The target was 2-oxo-4-hydroxy-4-carboxy-5-ureidoimidazoline decarboxylase.

Target sequence: MADHTLDDLNEADEETFVDALGDVYETSPWVAERVVADRPFDSVEDLHEHMAGAVRDASAEHKLALLRAHPDLGEQTEMTDASEREQASAGLDELSPEQYETFQRLNETYRDRFGFPFIMAVKGASPDEIQAAMEERIDNSEATEFQTALDQVHEIARLRLEERFGE

Starting nanobody, numbered sequentially along the chain: QVQLVESGGGLVQAGGSLRLSCAASGRNFGKLLIGWFRQAPGKEREFVAVVRLFEDTTDYAHSVKGRFTISRDNAKNTVYLQMNSLKPEDTAVYYCAVSDSDDLESGWDYWGQGTQVTVSS

Predicted structure:
């Protein structure tokens, strides 16, 4: 449960703002740091648009670090509580042994190709749908997949903000 | 571990062509930049060509522009350097390198062992 409303964060000191929102983009508090001066935000959507803009305008190095901060899907690795809840919502914590091995193989192939984990906003998806998306996206060019992964990061952040503040 | 393996070097006459390959492997192998460098005996290593992977753009040293082409296979972690119209001054050990920085002047993170190119007159 969030400790602050959007109105509270609009009025908070910068440290409080960053502490509250620094994990909306996976382990990337620099995103919140870049938008704190843009306050006040009129809505959760406005906040997200500014955060997404900060990522879009960032160096490729910051974007790559952001992508690499995400856990692999369908693996039993250490991850944030938010990531754990998101994967559980898609049944990724209950994979059969065969599904688990398939996800491990696809994750390895994807990482070898692109140098970051496969990223998808998984709310409302099934393991089969996620697997199909992995198999399709492995064939993208590096430039296309870099942008596709960033688009998914933005959708994950949007869903996290909705969960925290409501629509 | 990141591993870079160059191949395709050899002896060629001036005016000839060679194609170098660099195969990359390893966990968390990210590569904002993949490039080729070369080092002639007694000289400093110098930049030859780069691909900026996620922007899908390329750049070249002035001395090779128009003669060399850097490219990639879409399905593989392999980068190529097509070298045409070779000159004796192109003689060097050619190195593949990758970087997780988007700054060409930063240190490059990983290097291959090199492949010798010798251009005879």
């Amino acid at each position: 449960m969030a400790d602050h409303t959007l109105d509270d964060l609009n009025e908070a000191d910068e440290e409080t703002f960053v502490d509250a929102l620094g994990d909306v983009y996976e382990t990337s508090p620099w995103v919140a740091e870049r938008v704190v001066a843009d306050r006040p935000f009129d809505s959760v959507e406005d906040l997200h648009e500014h955060m997404a803009g900060a990522v879009r305008d960032a160096s490729a190095e910051h974007k790559l670090a952001l992508l690499r901060a995400h856990p692999d899907l369908g693996e039993q690795t250490e991850m944030t509580d938010a990531s754990e809840r998101e994967q559980a919502s898609a049944g990724l914590d209950e994979l059969s042994p065969e599904q688990y091995e398939t996800f491990q193989r696809l994750n390895e192939t994807y990482r070898d190709r692109f140098g970051f984990p496969f990223i998808m906003a998984v709310k409302g998806a099934s393991p089969d749908e996620i697997q199909a998306a992995m198999e399709e996206r492995i064939d993208n060019s590096e430039a296309t997949e870099f942008q596709t992964a960033l688009d998914q990061v933005h959708e994950i952040a949007r869903l996290r903000l909705e969960e925290r503040f409501g629509e | 571990q990141v591993q870079l393996v160059e191949s395709g070097g050899g002896l060629v006459q001036a005016g000839g062509s060679l194609r170098l390959s660099c195969a990359a492997s390893g966990r968390n192998f990210g590569k904002l930049l993949i490039g080729w460098f070369r080092q002639a005996p007694g000289k400093e290593r110098e930049f030859v060509a780069v691909v900026r992977l996620f922007e899908d753009t390329t750049d070249y040293a002035h001395s090779v522009k128009g003669r060399f082409t850097i490219s990639r296979d879409n399905a593989k972690n392999t980068v190529y350097l097509q070298m045409n119209s070779l000159k004796p001054e192109d003689t060097a050990v050619y190195y593949c390198a990758v970087s997780d920085s988007d700054d060409l002047e930063s240190g490059w993170d990983y290097w291959g062992q090199g492949t010798q190119v010798t251009v005879s007159s």

Every structure and outcome here came from prediction, and none was measured.

## Step 1: Asn28 and Lys31

Two CDR1 residues changed, Asn28 to Tyr and Lys31 to Tyr. Asn28 had grazed the target's Arg68, Arg111 and Gly115, and Lys31 its Arg68, Asp112 and Arg113. The variant ranked about level with the starting nanobody, which remained the working design. It could not be placed reliably on the target, so what the rings touched was unknown.

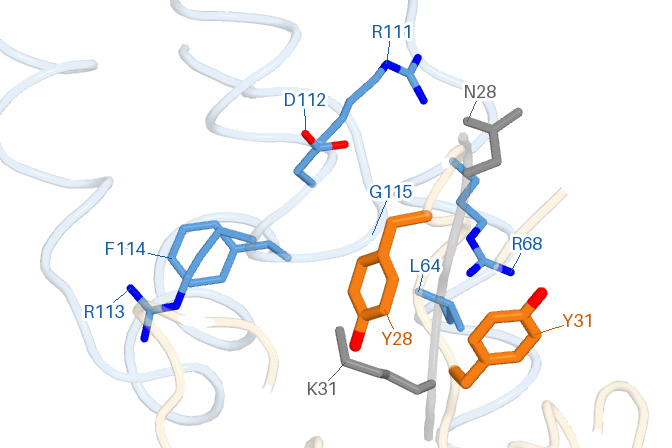
Asn28 to Tyr and Lys31 to Tyr, laid onto the earlier pose near target Arg68 and Arg111 to Gly115, with old side chains gray, new ones orange and target residues blue. In every panel, a dashed line is a polar contact in that particular model; the text follows the consensus of the predictions, so the two can differ.

## Step 2: Asn28, Gly30 and Phe54

Asn28 to Gln and Gly30 to Arg altered light contacts around the target's Arg68 and Gly115. Phe54 to Leu replaced a CDR2 ring nestled against target Leu64, Phe116, Glu142 and Phe146. Together they were predicted to impair binding, and the pose was uncertain. Leucine may have filled that largely hydrophobic patch less well, though no substitution was tested alone.

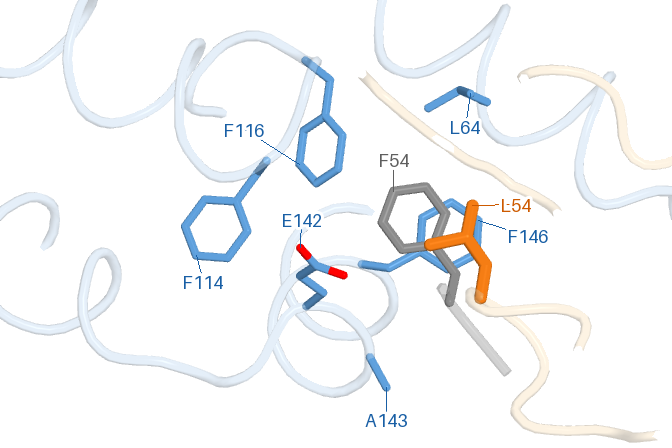
Phe54 to Leu, with target Leu64, Phe116, Glu142 and Phe146.

## Step 3: Gly30, Leu53 and Asp102

Gly30 to Arg returned, with Leu53 to Ser and Asp102 to Glu. Gly30 had skimmed target Arg68 and Gly115, and Leu53 target Glu142 and Ala143. In CDR3, Asp102 had hydrogen-bonded to the target backbone at Ala60, near the like-charged Glu61. This combination ranked lower, without a dependable pose. As in step 2, placing arginine near the target's own Arg68 may have caused repulsion.

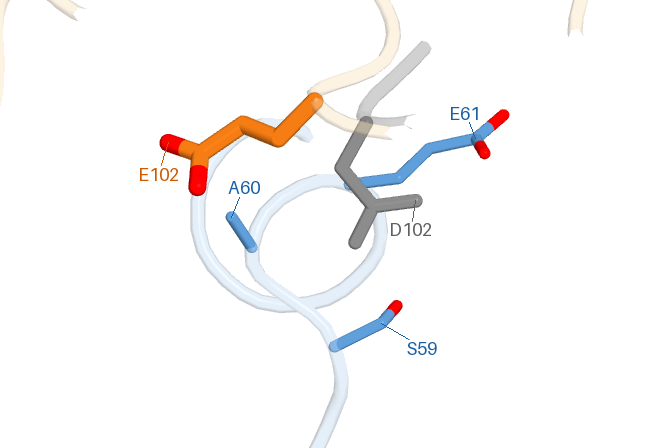
Asp102 to Glu, laid onto the earlier pose beside target Ser59, Ala60 and Glu61.

## Step 4: Leu32 and Leu53

Leu32 to Phe enlarged a side chain resting against the target's helical Ala60, Glu61 and Leu64, while Leu53 to Ser shrank one just reaching its Glu142 and Ala143. The pair was expected to hurt. No trustworthy pose emerged, but a rigid ring may have been too bulky where leucine already fitted.

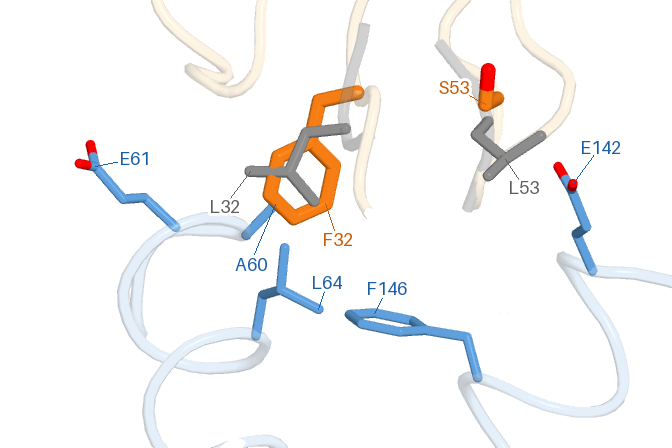
Leu32 to Phe and Leu53 to Ser, with target Ala60, Glu61, Leu64 and Glu142.

## Step 5: Asn28 and Lys31

Asn28 to Tyr, at the fringe of target Gly115, was now paired with Lys31 to Glu, reversing a charge that had brushed target Arg68, Asp112 and Arg113. The variant ranked below the working design, and its placement was unresolved. Since step 1 had shared Tyr28 and held level, glutamate appeared less suitable than tyrosine at position 31, perhaps because of nearby target acids.

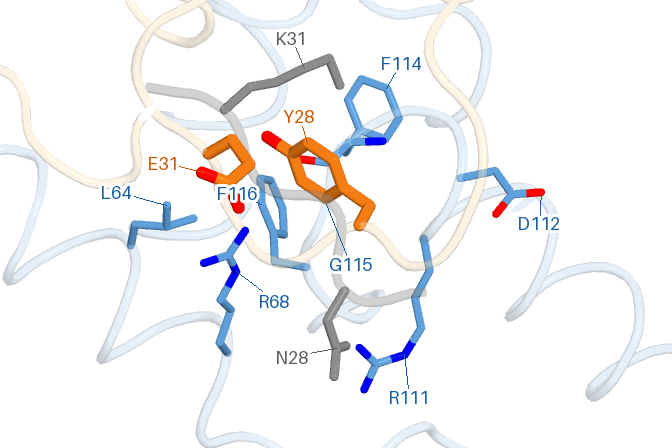
Asn28 to Tyr and Lys31 to Glu, laid onto the earlier pose near target Arg68, Asp112 and Gly115.

## Step 6: Leu53 and Phe54

Leu53 to Met and Phe54 to Met changed both the light contact with target Ala143 and the ring lying against target Leu64, Phe116 and Phe146. Binding was predicted to suffer, and the complex could not be modelled with confidence. Methionine is hydrophobic but flexible, so position 54 may have needed a ring's flat, rigid surface.

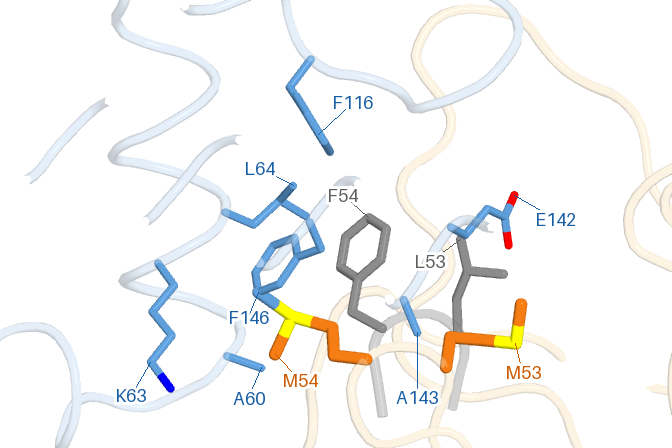
Leu53 to Met and Phe54 to Met, with target Leu64, Phe116, Ala143 and Phe146.

## Step 7: Leu53, Asp100 and Ser101

This step combined Leu53 to Tyr, Asp100 to Tyr and Ser101 to Thr. Asp100 had formed a salt bridge with target Arg68, while Leu53 had only grazed target Glu142 and Ala143, and Ser101 target Glu61. The set ranked lower. With no reliable pose, crowding by the tyrosines could not be distinguished from loss of the salt bridge.

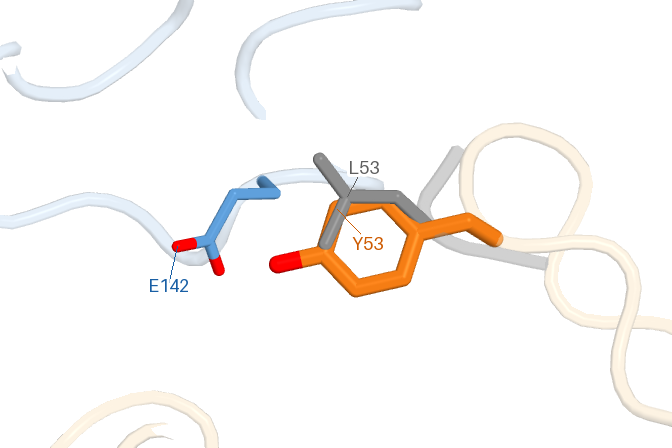
Leu53 to Tyr, beside target Glu142.

## Step 8: Asp100

Asp100 to Thr, made alone, removed the charge that had paired with the target's Arg68. It was predicted to improve binding and entered the working design.

Thr100 only brushed target Glu61, but over in CDR1, Asn28 now settled against target Gly115. The salt bridge had evidently been dispensable. A small neutral residue may have eased repulsion between the acidic CDR3 and Glu61, or let the nanobody sit differently.

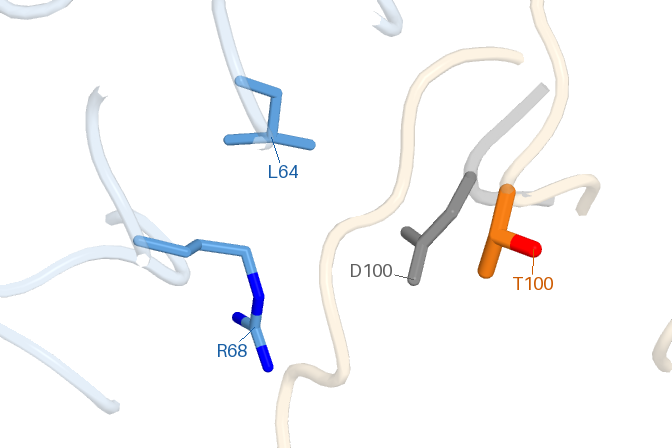
Asp100 to Thr, with target Leu64 and Arg68.

## Step 9: Phe29 and Asp56

Phe29 to Tyr and Asp56 to Tyr changed residues in marginal contact with target Arg68 and Ala143, respectively. These substitutions were expected to hurt.

Tyr29 still only skimmed Arg68, and Tyr56 found no lasting partner. The binder's Arg27 gained contact with target Asp112, and Asn28 hydrogen-bonded to the target backbone at Asp112 and Phe114. However, Phe54 came away from target Leu64 and Phe116, a loss that may have outweighed those gains.

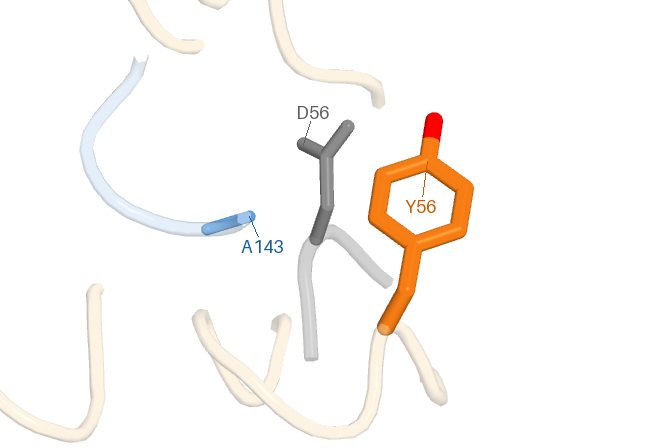
Asp56 to Tyr, near target Ala143.

## Step 10: Asn28, Leu32 and Leu53

Asn28 to Asp, Leu32 to Gly and Leu53 to Thr came together. Asn28 had lain against target Gly115, Leu32 against target Ala60, Glu61 and Leu64, and Leu53 loosely beside target Glu142 and Ala143. The variant ranked far lower and had no credible pose. Glycine removed a whole packing side chain, a plausible cause, though Asp28 also brought negative charge near target Asp112.

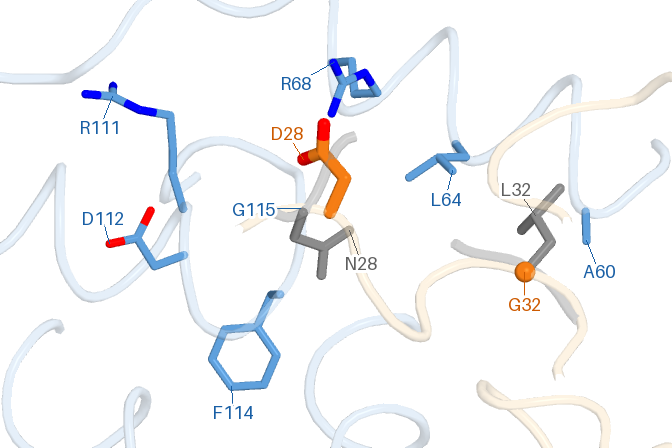
Asn28 to Asp and Leu32 to Gly, laid onto the earlier pose near target Ala60, Leu64, Asp112 and Gly115.

## Step 11: Asn28

Asn28 to Tyr was tried by itself, now that the asparagine sat against the target's Gly115. It was predicted to impair binding severely, and the pose became uncertain. A large ring probably could not fit so close to the target backbone. Its apparent tolerance in step 1 had come with a different residue at position 31 and before this contact tightened.

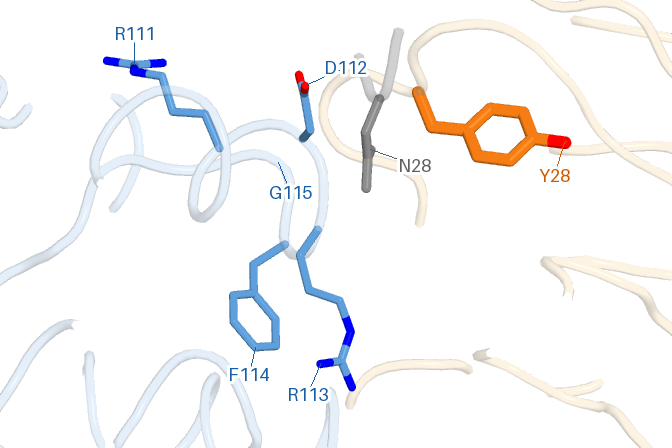
Asn28 to Tyr, beside target Arg111 to Gly115.

## Step 12: Leu53 and Phe54

Leu53 to Thr accompanied Phe54 to Trp. The leucine had hardly reached target Glu142 and Ala143, while the phenylalanine had contacted target Leu64, Phe116, Glu142 and Phe146. The pair ranked higher, and both were carried forward.

Thr53 made a main-chain hydrogen bond with the backbone of target Ala143, and Trp54 lay against target Ala60 and Phe146. Elsewhere, the Phe29 backbone bonded to target Arg68, Lys31 formed a salt bridge with target Glu142, and Asp56 met Ala143. A broader ring beside a smaller neighbor may have reseated the loops, although neither substitution could be credited alone.

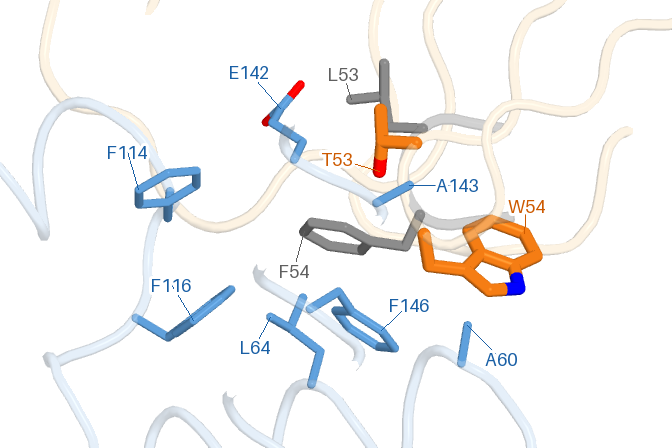
Leu53 to Thr and Phe54 to Trp, with target Ala60, Glu142, Ala143 and Phe146.

## Step 13: Asn28, Trp54 and Asp102

The substitutions were Asn28 to Thr, Trp54 to Tyr and Asp102 to Glu. Asn28 had touched target Gly115 and bonded to the Arg113 backbone, and Trp54 had rested on target Ala60 and Phe146. Asp102 had contacted Ala60 and bonded to its backbone, close to Glu61. The combination was expected to hurt.

Tyr54 reached target Leu64, Phe116, Glu142 and Phe146 and bonded to the Phe114 backbone, while Glu102 added a bond to the Glu61 backbone. But Thr28 merely grazed target Asp112, Thr53 lost its bond to Ala143, and framework Arg72 lost packing against Glu142. The new contacts apparently did not compensate.

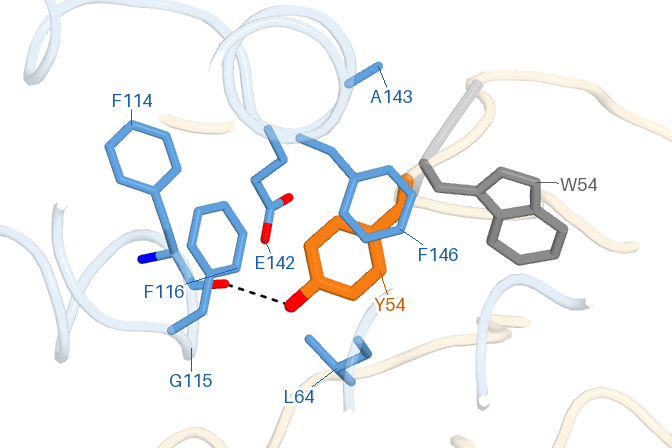
Trp54 to Tyr, with target Leu64, Phe114, Phe116, Glu142 and Phe146.

## Step 14: Phe29 and Gly30

Phe29 to Pro and Gly30 to Ile stiffened CDR1. The Phe29 backbone had bonded to target Arg68, and Gly30 had skimmed target Leu64, Arg68, Phe114 and Gly115. Predicted binding was essentially unchanged, and the working design stayed as it was.

Ile30 leaned against Arg68, but Pro29 held no stable contact. Asn28 lost its packing against Gly115, Thr53 its bond to Ala143, and Arg72 its packing against Glu142. Gain and losses may have cancelled.

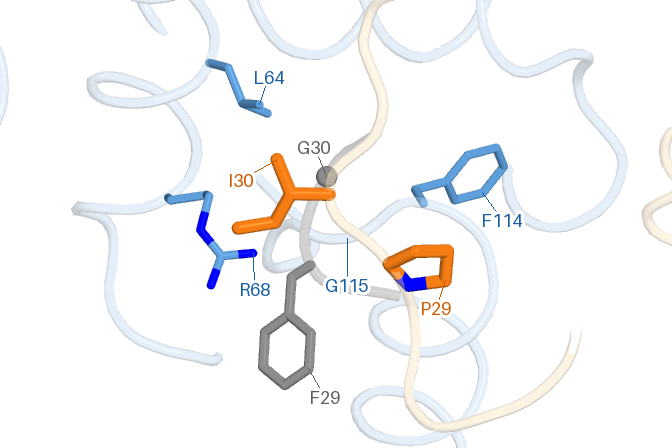
Phe29 to Pro and Gly30 to Ile, with target Leu64, Arg68, Phe114 and Gly115.

## Step 15: Lys31, Asp56 and Ser101

Lys31 to Arg, Asp56 to Glu and Ser101 to Lys each lengthened a side chain. Lys31 had paired with target Glu142, Asp56 had rested against target Ala143, and Ser101 had just reached target Glu61. The variant ranked far higher and became the working design.

Arg31 kept the salt bridge, Glu56 stayed on Ala143, and Lys101 lay against Glu61. Arg27 gained contact with target Asp112, while Asn28 bonded to that residue backbone to backbone and met target Arg113. Phe29's bond to Arg68 and Arg72's packing against Glu142 were lost. Longer reach and added positive charge plausibly suited the target's acids.

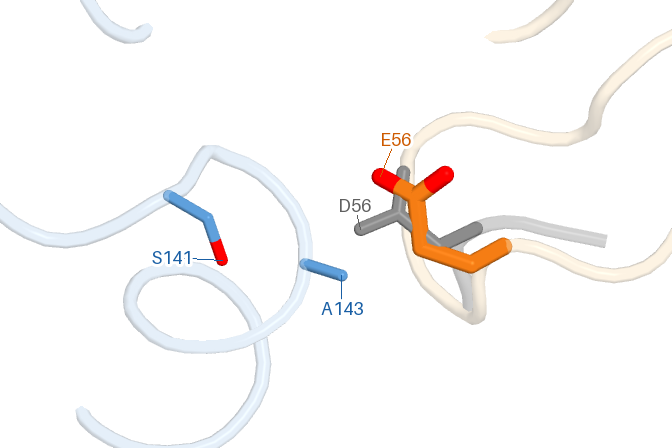
Asp56 to Glu, near target Ser141 and Ala143.

## Step 16: Lys101

Lys101 to Ser reversed one of those substitutions, removing the long side chain from target Glu61. The reversion was predicted to impair binding. Serine again made only glancing contact, indicating that lysine had contributed to the previous gain, probably through packing and favorable charge, although no salt bridge was modelled.

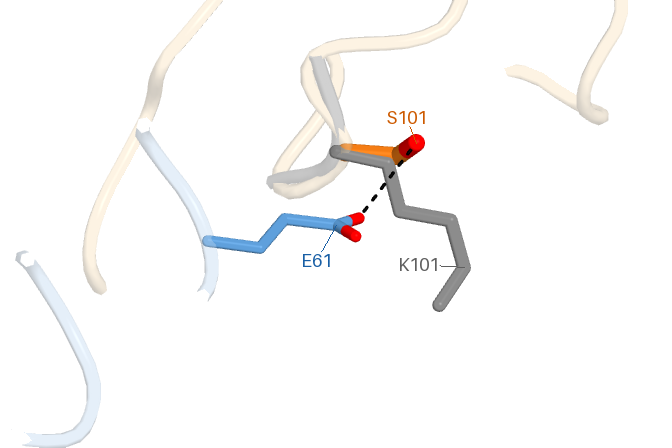
Lys101 to Ser, beside target Glu61.

## Step 17: Arg31

Arg31 to Leu put a hydrophobic residue in place of a salt bridge partner of target Glu142. The design ranked much lower and could no longer be positioned reliably. Leucine cannot pair with a carboxylate, so that bridge had probably become an important anchor, one the starting nanobody had lacked.

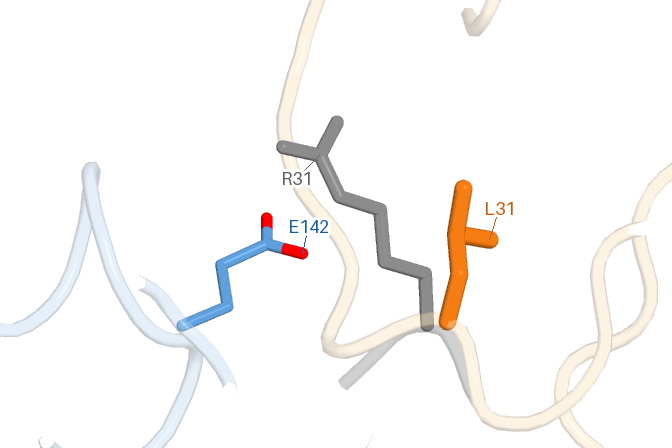
Arg31 to Leu, beside target Glu142.

## Step 18: Phe29, Gly30 and Asp102

Phe29 to Met and Gly30 to Asp changed light contacts around target Arg68, while Asp102 to Gly removed a side chain lying against target Ala60 and Glu61. The set was expected to hurt badly and gave no dependable pose. Lost packing or altered loop shape could have been responsible, but the effects could not be separated.

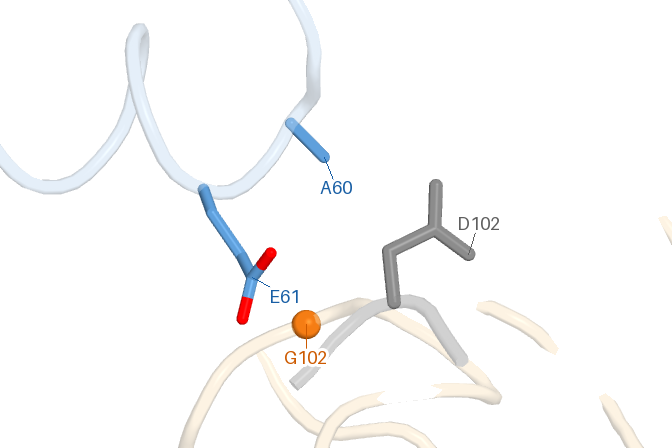
Asp102 to Gly, laid onto the earlier pose beside target Ala60 and Glu61.

## What the predictions favored

The best design came from step 15, ranking far above the start with a confidently predicted interface. It carried Lys31 to Arg, Leu53 to Thr, Phe54 to Trp, Asp56 to Glu, Asp100 to Thr and Ser101 to Lys.

Final sequence: QVQLVESGGGLVQAGGSLRLSCAASGRNFGRLLIGWFRQAPGKEREFVAVVRTWEETTDYAHSVKGRFTISRDNAKNTVYLQMNSLKPEDTAVYYCAVSTKDDLESGWDYWGQGTQVTVSS

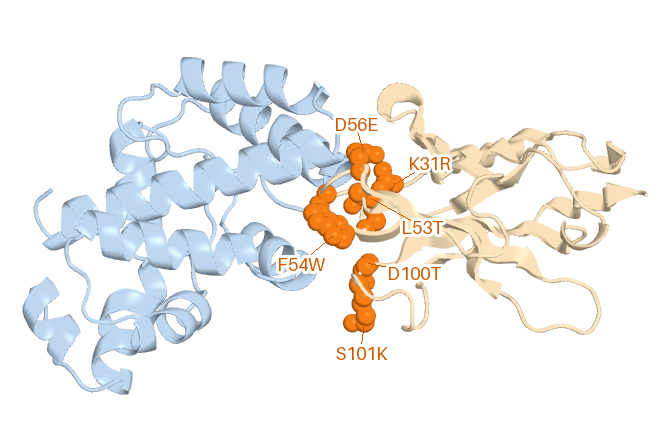
The final complex, with the target pale blue, the binder pale orange and side chains that differ from the start as orange spheres.

Single substitutions gave the clearest guidance. The predictions favored arginine at binder position 31 facing target Glu142, lysine at 101 beside target Glu61, and neutral threonine over aspartate at 100. They also favored compact, polar Asn28, which ended up fitted along target Asp112 to Gly115, hydrogen-bonding to that backbone and to Glu142.

Combined substitutions supported a large aromatic at 54 against target Ala60 and Phe146, with Thr53 and Glu56 at target Ala143, and retention of Leu32 and Asp102 on the helix bearing Ala60 and Glu61. Framework Arg72 also formed a salt bridge with Glu142, while Arg27 and Asn74 touched target Asp112 and Ser141, respectively; none of these three was varied.

Once the interface had tightened, the predictions disfavored tyrosine at 28, leucine at 31 and serine at 101. Less certainly, they argued against a charge at 30, an acid at 31, a ring at 32, an aliphatic residue at 54, and glycine at 32 or 102.